# Replacements in a minibinder against an NAD(P)H-dependent oxidoreductase

The target is an NAD(P)H-dependent oxidoreductase from a Verrucomicrobiae bacterium.

Target sequence: MNQPKLIAFSGSTRAGSYNQAILNVVSNAAESAGATVDRVNLKDFPMPIFDQDLEASEGLPASVKALKERFAKADGFLIASPEYNSAFTPLMKNVIDWCSRAETEDEPSLSVYSGKSTLLIAASPGGLGGIRGLYALRSVFQNISVTVFPSMIAVGSAYQLVDESGTVTDEKWKGRLEKLATDYVDFAGRLKG

Starting binder sequence: SEEEKREARRKEFTEAFMEVLRLGGDVDQIGSPETEEFVREAIEMDILTEEEKEALRRALERM

Computed backbone of the complex, before any changes:
Amino acid sequence: MNQPKLIAFSGSTRAGSYNQAILNVVSNAAESAGATVDRVNLKDFPMPIFDQDLEASEGLPASVKALKERFAKADGFLIASPEYNSAFTPLMKNVIDWCSRAETEDEPSLSVYSGKSTLLIAASPGGLGGIRGLYALRSVFQNISVTVFPSMIAVGSAYQLVDESGTVTDEKWKGRLEKLATDYVDFAGRLKG
Amino acid sequence: SEEEKREARRKEFTEAFMEVLRLGGDVDQIGSPETEEFVREAIEMDILTEEEKEALRRALERM
């Protein structure tokens, strides 16, 4: 039985962010459950804000093509998504938008998204933990043929769970994140076939 | 003060779980060390319906 290949990234590129901290827990647990996890820092894929005139004149940026190749190899996504103004970050949306573009006329529609799944998590210092941003992002993925794993966690008051080194220290919530990751790996493996 | 900071967090948490319930979600989608404590406090307050209180009681059993 093939285990799922997952790609993991945060909508925050700041080192030591709460979202990166919980993503590390989920990524480690996914590997322990048998998944392969391709860990990506979006700062390594610089790209302009999506622009249809730019696309028409120059095609897809090299960074977008590179990221699309990484997405294409994955069966699913592990995403820690900071909440900006009750929604996803501009970085997150821009990546999604550029990677939705076909490189050639023969490329199938939504080729790097269709048939795949995603786990969404969030963390913030506020009490909502980023839950509103997760619902907004879920809607985006749902509309581009990605199956969103229905269990999600938004870690509120994250300063109480994550120390200054970026380590999740609360064993109860660490265990919940680990179980979530394990359940998702099982789901993604079943979906793969 | 520490008491004022805690009260601010409690109010923010209460708003959060009511919003999650209105979205059809489960209150345990929002996690923090204080979640269990604030859920117990909310059950004692006169701001929730009996159905909402029962949902919180079931969530406490899972915490």

Every structure and every change in binding described here is a prediction, not a measurement.

## Step 1: R9L + L23W + G25Y

Problem: What happens when the binder takes R9L and L23W in its first helix and G25Y in the following loop?

Solution: Computed binding goes down. In the starting design, L23 rests against the target's Y135, while R9 and G25 only graze the target. The variant cannot be placed reliably, so its contacts are unknown. Two bulky rings may crowd the area around Y135. The starting design remains the current lead.

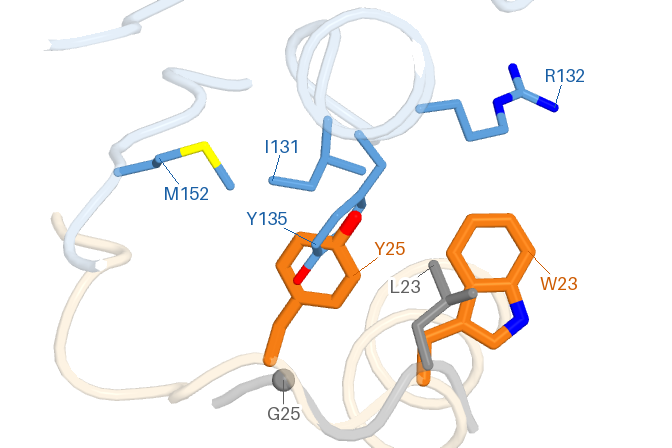
Binder replacements G25Y and L23W are laid onto the earlier pose near target I131, R132, Y135 and M152, with old side chains gray, new ones orange and target residues blue. Dashes in these pictures mark polar contacts in a single prediction; the description keeps to bonds found in a majority of the models.

## Step 2: E19D + D28H

Problem: How does the binder fare with a shorter acid in helix 1, E19D, and a histidine in the loop, D28H?

Solution: The pair is predicted to be deleterious and is dropped. Binder E19 lies against target R132, and D28 brushes target W173 and R176. The variant has no dependable pose. Aspartate may be too short to reach R132, but the two effects cannot be separated.

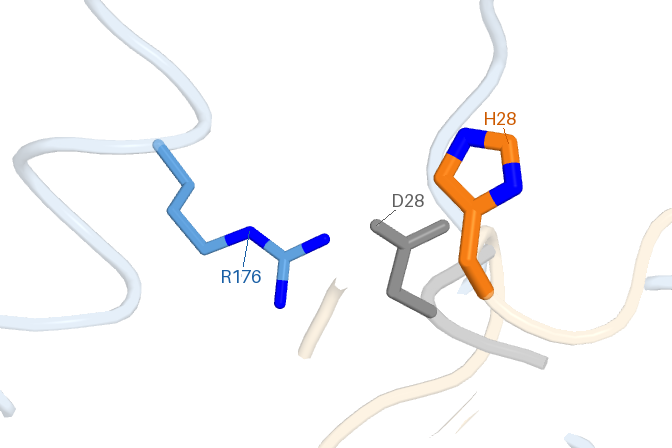
Binder D28H is shown with target R176.

## Step 3: A16K + E34R

Problem: What follows from adding positive charges with A16K in helix 1 and E34R in helix 2?

Solution: The variant is less likely to bind, by the model, and is set aside. Binder A16 touches target L128, and E34 touches target Q160. No convincing complex emerges after the change. A long, charged lysine is plausibly a poor partner for the nonpolar L128.

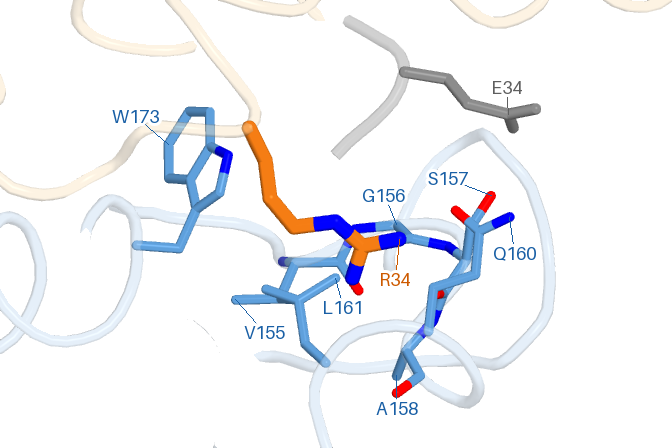
Binder E34R is laid onto the earlier pose beside target V155 to A158, Q160, L161 and W173.

## Step 4: G25S + E36M

Problem: What is the effect of G25S in the loop together with E36M in helix 2?

Solution: The modelled interaction gets weaker, so the current lead stands. Binder E36 forms a salt bridge with target K172, which methionine cannot do. G25 hardly meets target Y135, but glycine allows backbone bends that serine resists. Either could matter, and the variant's position is too uncertain to tell.

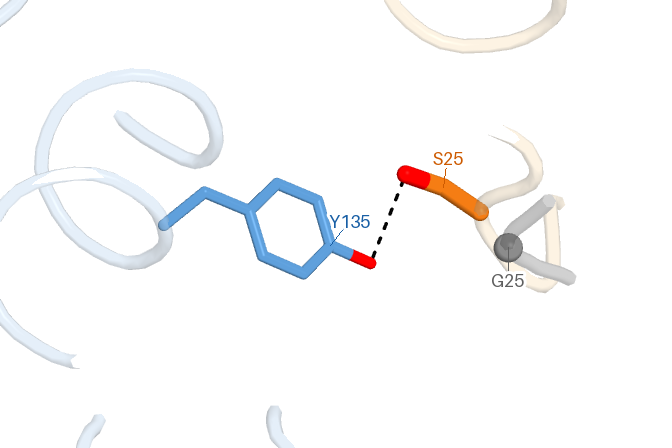
Binder G25S is shown with target Y135.

## Step 5: L23N + D28R

Problem: Where does the binder stand with a polar residue in helix 1, L23N, and a charge reversal in the loop, D28R?

Solution: Computed binding goes up sharply, and this variant becomes the current lead. Binder N23 lies against target Y135, as leucine did. Where D28 only skimmed the surface, R28 hydrogen-bonds to target R176 through its own backbone, so the new bond does not use its charge.

Binder F13 also settles onto target G127 and L128. Binder E12 gains contact with L128 but loses its hydrogen bond to G127, and S32 lets go of target G156 and W173. The benefit may come from this wider reseating, and neither replacement can be credited alone.

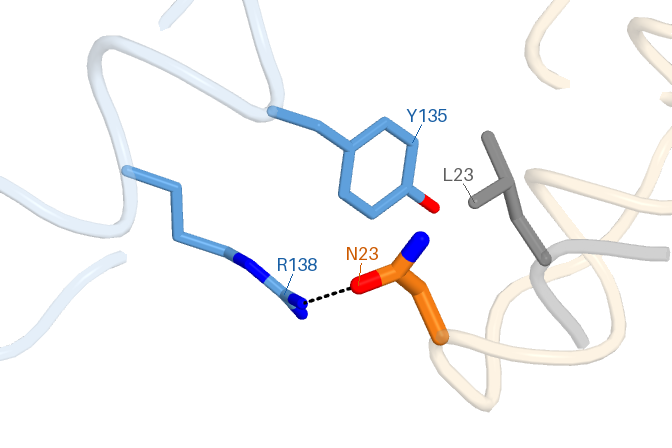
Binder L23N is shown with target Y135 and R138.

## Step 6: F13Y + A16L + E19S

Problem: How does helix 1 respond to F13Y + A16L + E19S?

Solution: The set is predicted to be strongly deleterious and is discarded. In the current lead, F13 and A16 cover target L128, and E19 forms a salt bridge with target R132. The model cannot settle on a pose for the variant. An added hydroxyl at 13 or extra bulk at 16 could spoil the fit against L128, while serine gives up the reach of glutamate.

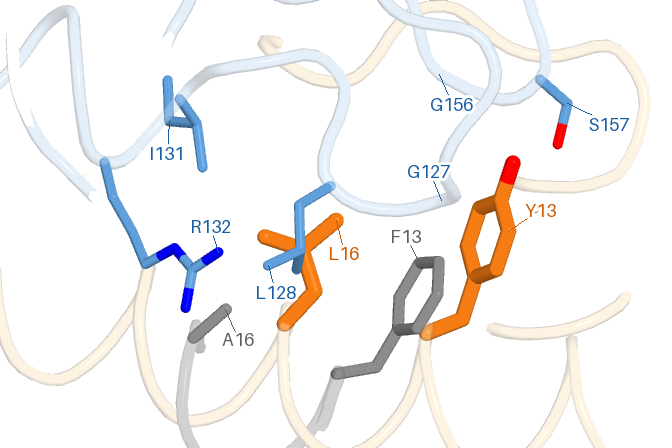
Binder F13Y and A16L are shown with target G127, L128, I131, R132, G156 and S157.

## Step 7: E12D + G31A

Problem: What comes of two small changes, E12D in helix 1 and G31A in the loop?

Solution: The modelled interaction gets much weaker, and the current lead is kept. Binder D12 only grazes target L128, which E12 rested against. A31 retains glycine's backbone hydrogen bonds to target A154 and G156, and adds contact with V155 and W173.

Despite other gains, including a salt bridge from binder E15 to target R132, binder F13 and I30 both leave L128, and R28 loses its bond to target R176. The added methyl group may shift the loop enough to undo this packing.

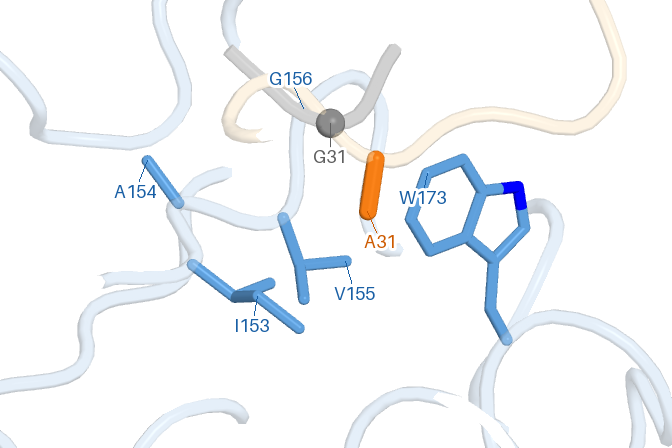
Binder G31A is shown with target I153 to G156 and W173.

## Step 8: A16V + V20H + S32E

Problem: What do A16V and V20H in helix 1 do alongside S32E in the loop?

Solution: Computed binding falls steeply, and the variant is dropped. In the current lead, A16 meets target L128, V20 meets target Y135, and S32 hydrogen-bonds to the backbone of target G127. All three side chains grow, which may overfill these sites, though there is no reliable structure to confirm it.

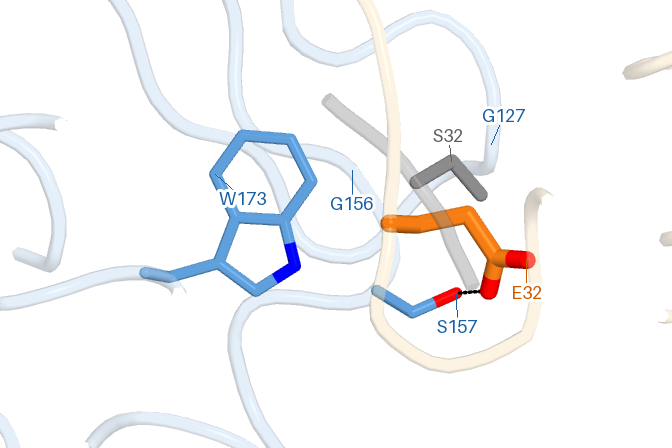
Binder S32E is shown with target G127, G156, S157 and W173.

## Step 9: E12W + R28W

Problem: How does the binder do with tryptophans in helix 1 and the loop, E12W + R28W?

Solution: By the model, it is far less likely to bind, so neither is kept. Binder W12 spreads over target G126, G127 and L128, where E12 reached only L128. W28 makes only glancing contacts and lacks the backbone bond to target R176.

Binder P33 gains target Q160 and L161, but F13 and I30 again leave target L128, and S32 trades target G127 for W173. Broader contact at one position seems not to repay the packing lost around it.

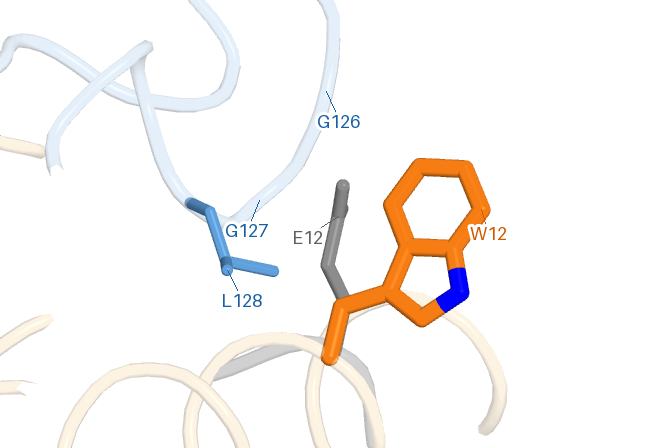
Binder E12W is shown with target G126, G127 and L128, the old binder laid onto the new pose.

## Step 10: N23L + Q29F + S32P

Problem: What happens when N23L restores leucine in helix 1 and the loop takes Q29F and S32P?

Solution: The predicted effect is highly deleterious, and the current lead stays. Binder Q29 hydrogen-bonds to target Y135 and the backbone of P150, lies against M152, and pairs backbone to backbone with A154. Phenylalanine cannot make side-chain hydrogen bonds, and proline restricts the loop where S32 bonds to target G127. No trustworthy pose results. Since the starting design docks with L23, the loop replacements are the likelier cause.

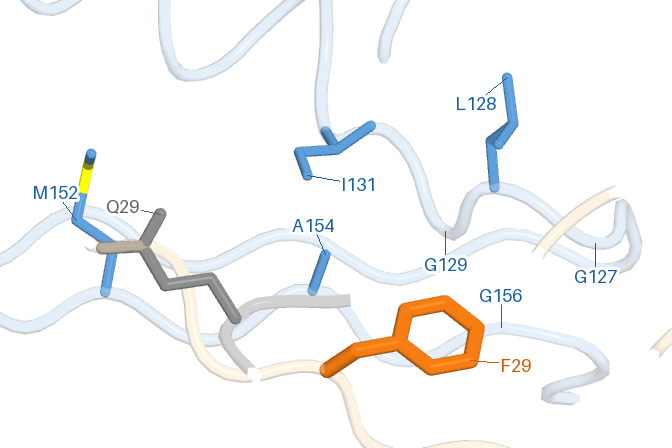
Binder Q29F is shown with target G127 to G129, I131, M152, A154 and G156.

## Step 11: A16I + I30V + S32P

Problem: What results from A16I in helix 1 with I30V and S32P in the loop?

Solution: The modelled interaction weakens greatly, and the set is abandoned. Binder A16 and I30 both touch target L128, and I30 also reaches I131. The replacements add bulk on one side, trim it on the other, and again put proline at 32. The variant's placement is unresolved. Every larger residue tried at 16 has accompanied such a loss, which suggests a tight space, though none was tested alone.

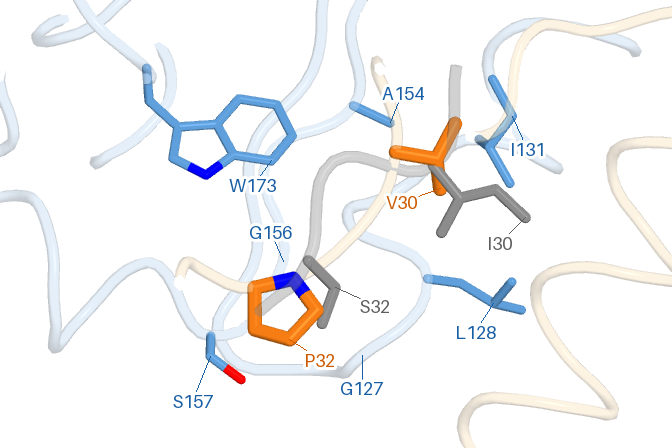
Binder I30V and S32P are shown with target G127, L128, I131, A154, G156, S157 and W173.

## Step 12: E12R + E19Q + Q29D

Problem: How does redistributing charge through E12R and E19Q in helix 1 and Q29D in the loop turn out?

Solution: Computed binding drops a long way, so the current lead is unchanged. Binder E12, beside target L128, turns positive, and Q19 cannot keep the salt bridge to target R132. D29 is shorter than glutamine and lacks the amide that can donate a hydrogen bond to the backbone of target P150. With no credible pose, these explanations remain tentative.

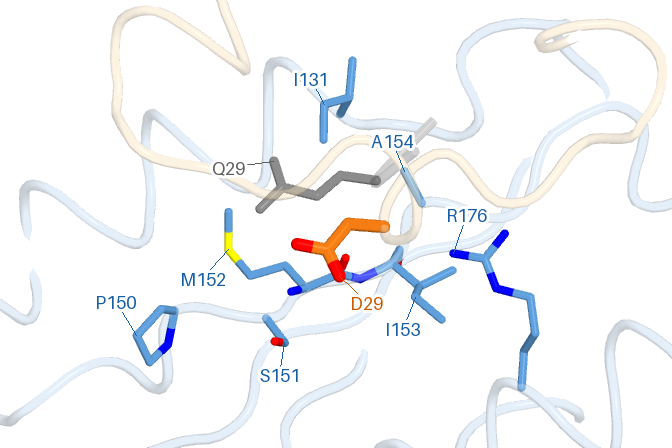
Binder Q29D is laid onto the earlier pose near target I131, P150 to A154 and R176.

## Step 13: F13L + E19L + N23H

Problem: What does F13L + E19L + N23H do along helix 1?

Solution: The binder becomes much less likely to bind, by the model, and the variant is rejected. Binder L13 just grazes target G127, where F13 covered both G127 and L128. L19 stays against target R132 without the salt bridge, and H23 stays against target Y135. Binder S32 loses its bond to G127. Leucine may be a poor substitute for a flat ring on this glycine-rich target loop.

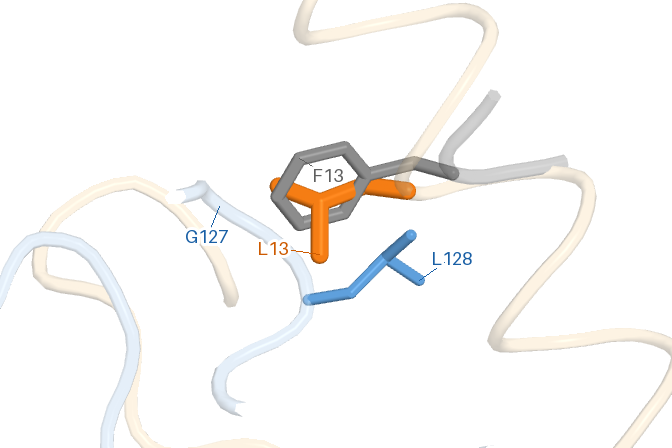
Binder F13L is shown with target G127 and L128.

## Step 14: E12D + M18L + E19L

Problem: What is the result of E12D + M18L + E19L, all in helix 1?

Solution: The set is predicted to be strongly beneficial and becomes the current lead. Binder L19 gives up the salt bridge but lies against both target R132 and Y135. Leucine suits the carbon stem of an arginine and the face of a tyrosine, so this packing is a plausible source of the gain. D12 has only slight contact with target L128, and position 18 has no lasting target contact before or after.

No replacement is isolated here. Still, E12D and E19L each appeared in a losing set, which points suspicion at their partners: G31A in step 7, and F13L or N23H in step 13.

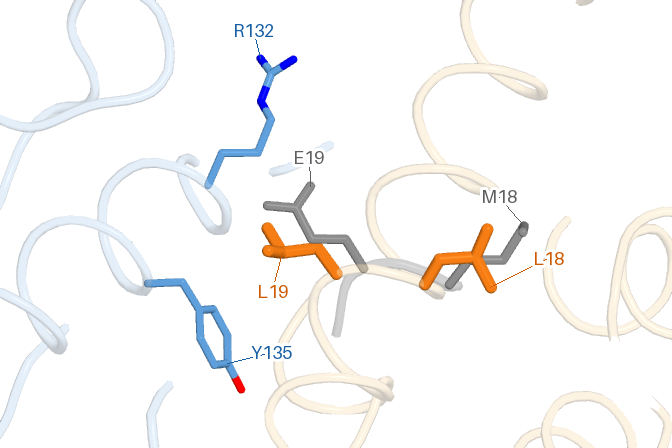
Binder E19L and M18L are shown with target R132 and Y135.

## Step 15: N23L + Q29I + I30D

Problem: How does the binder handle N23L in helix 1 with Q29I and I30D in the loop?

Solution: Computed binding goes down markedly, and none is carried forward. In the current lead, N23 touches target Y135 and hydrogen-bonds to R138. Neither L23 nor I29 can make side-chain hydrogen bonds, and D30 brings a charge to where isoleucine met target L128 and I131. The model finds no secure arrangement, perhaps because polarity is mismatched at all three sites.

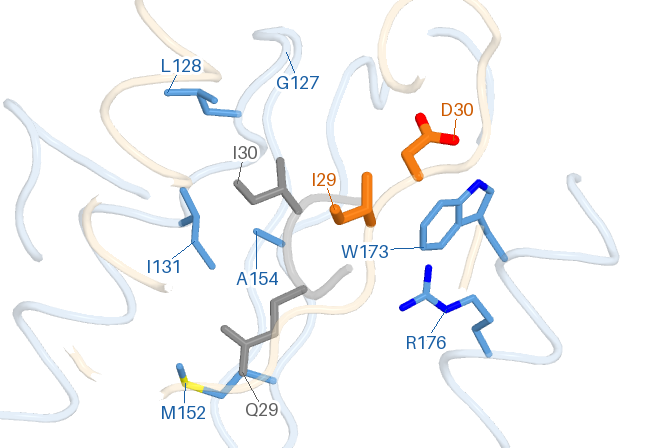
Binder Q29I and I30D are laid onto the earlier pose near target G127, L128, I131, M152, A154, W173 and R176.

## Step 16: R28E + Q29M + P33Q

Problem: What happens when the loop takes R28E + Q29M + P33Q?

Solution: The modelled interaction gets far weaker, so the current lead holds. Binder E28 removes a like-charge pairing with target R176, yet hardly engages it and loses the backbone bond. M29 keeps target M152 and A154 and adds I131, but drops the hydrogen bonds to Y135 and P150. Q33 exchanges proline's contact with target S157 for Q160 and a hydrogen bond to D170.

Binder D12 moves onto target L128, while F13 and I30 leave it and V20 leaves target Y135. The new contacts apparently fail to offset these losses.

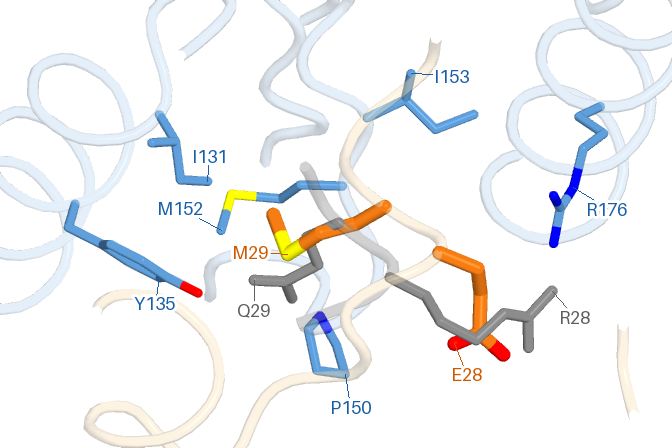
Binder Q29M and R28E are shown with target I131, Y135, P150, M152, I153 and R176.

## Step 17: F13R + N23H

Problem: What is the outcome of F13R + N23H in helix 1?

Solution: The pair is predicted to be severely deleterious and is not kept. Binder R13 touches target L128 but loses the ring's contact with G127. H23 remains against target Y135 without the hydrogen bond to R138. Binder D12 gains a salt bridge with target R132, while P33 leaves target S157. As in step 13, N23H accompanies the loss of F13, so either may be responsible.

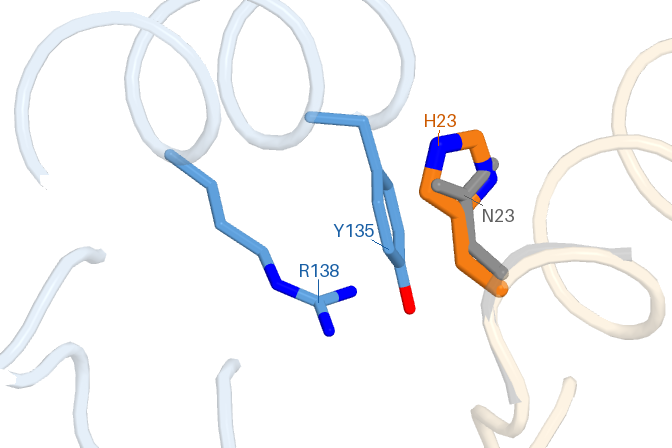
Binder N23H is shown with target Y135 and R138.

## The resulting design

The best design is the one from step 14, carrying E12D + M18L + E19L + L23N + D28R. Its computed binding is far above that of the starting design, and its interface is predicted with confidence.

Final binder sequence: SEEEKREARRKDFTEAFLLVLRNGGDVRQIGSPETEEFVREAIEMDILTEEEKEALRRALERM

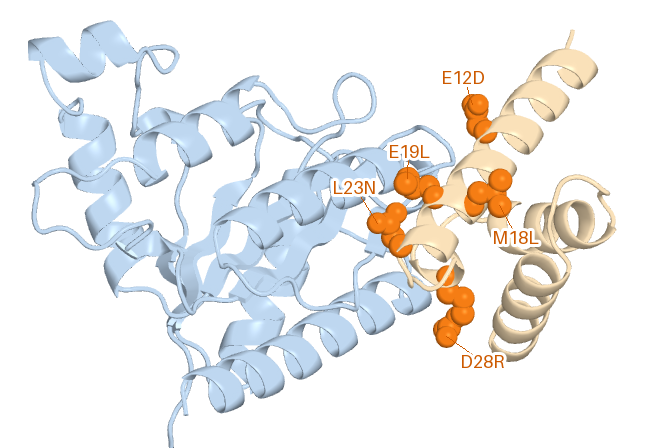
The final complex shows the target in pale blue and the binder in pale orange, with side chains that differ from the start as orange spheres.

## What the predictions favor

Along binder helix 1, the predictions favor a ring at F13 over target G127 and L128, a small A16 beside L128, and nonpolar L19 and V20 against the target helix bearing I131, R132 and Y135. At position 23 they favor asparagine, which can both touch Y135 and bond to R138.

In the binder loop, they favor Q29 for its hydrogen bonds to target Y135 and P150, and a nonpolar I30 against L128 and I131. The backbones of Q29 and G31 pair with target A154, and G31 also with G156. R28 holds target R176 through its backbone despite the like charge, S32 bonds to target G127, and P33 rests on S157.

The predictions disfavor bulk at binder positions 16, 31 and 32, a charge at 30, and replacing F13 or Q29. Above all, new contacts repeatedly fail to compensate when F13 and I30 come away from target L128. Because replacements always come in groups, these single-position preferences are inferences.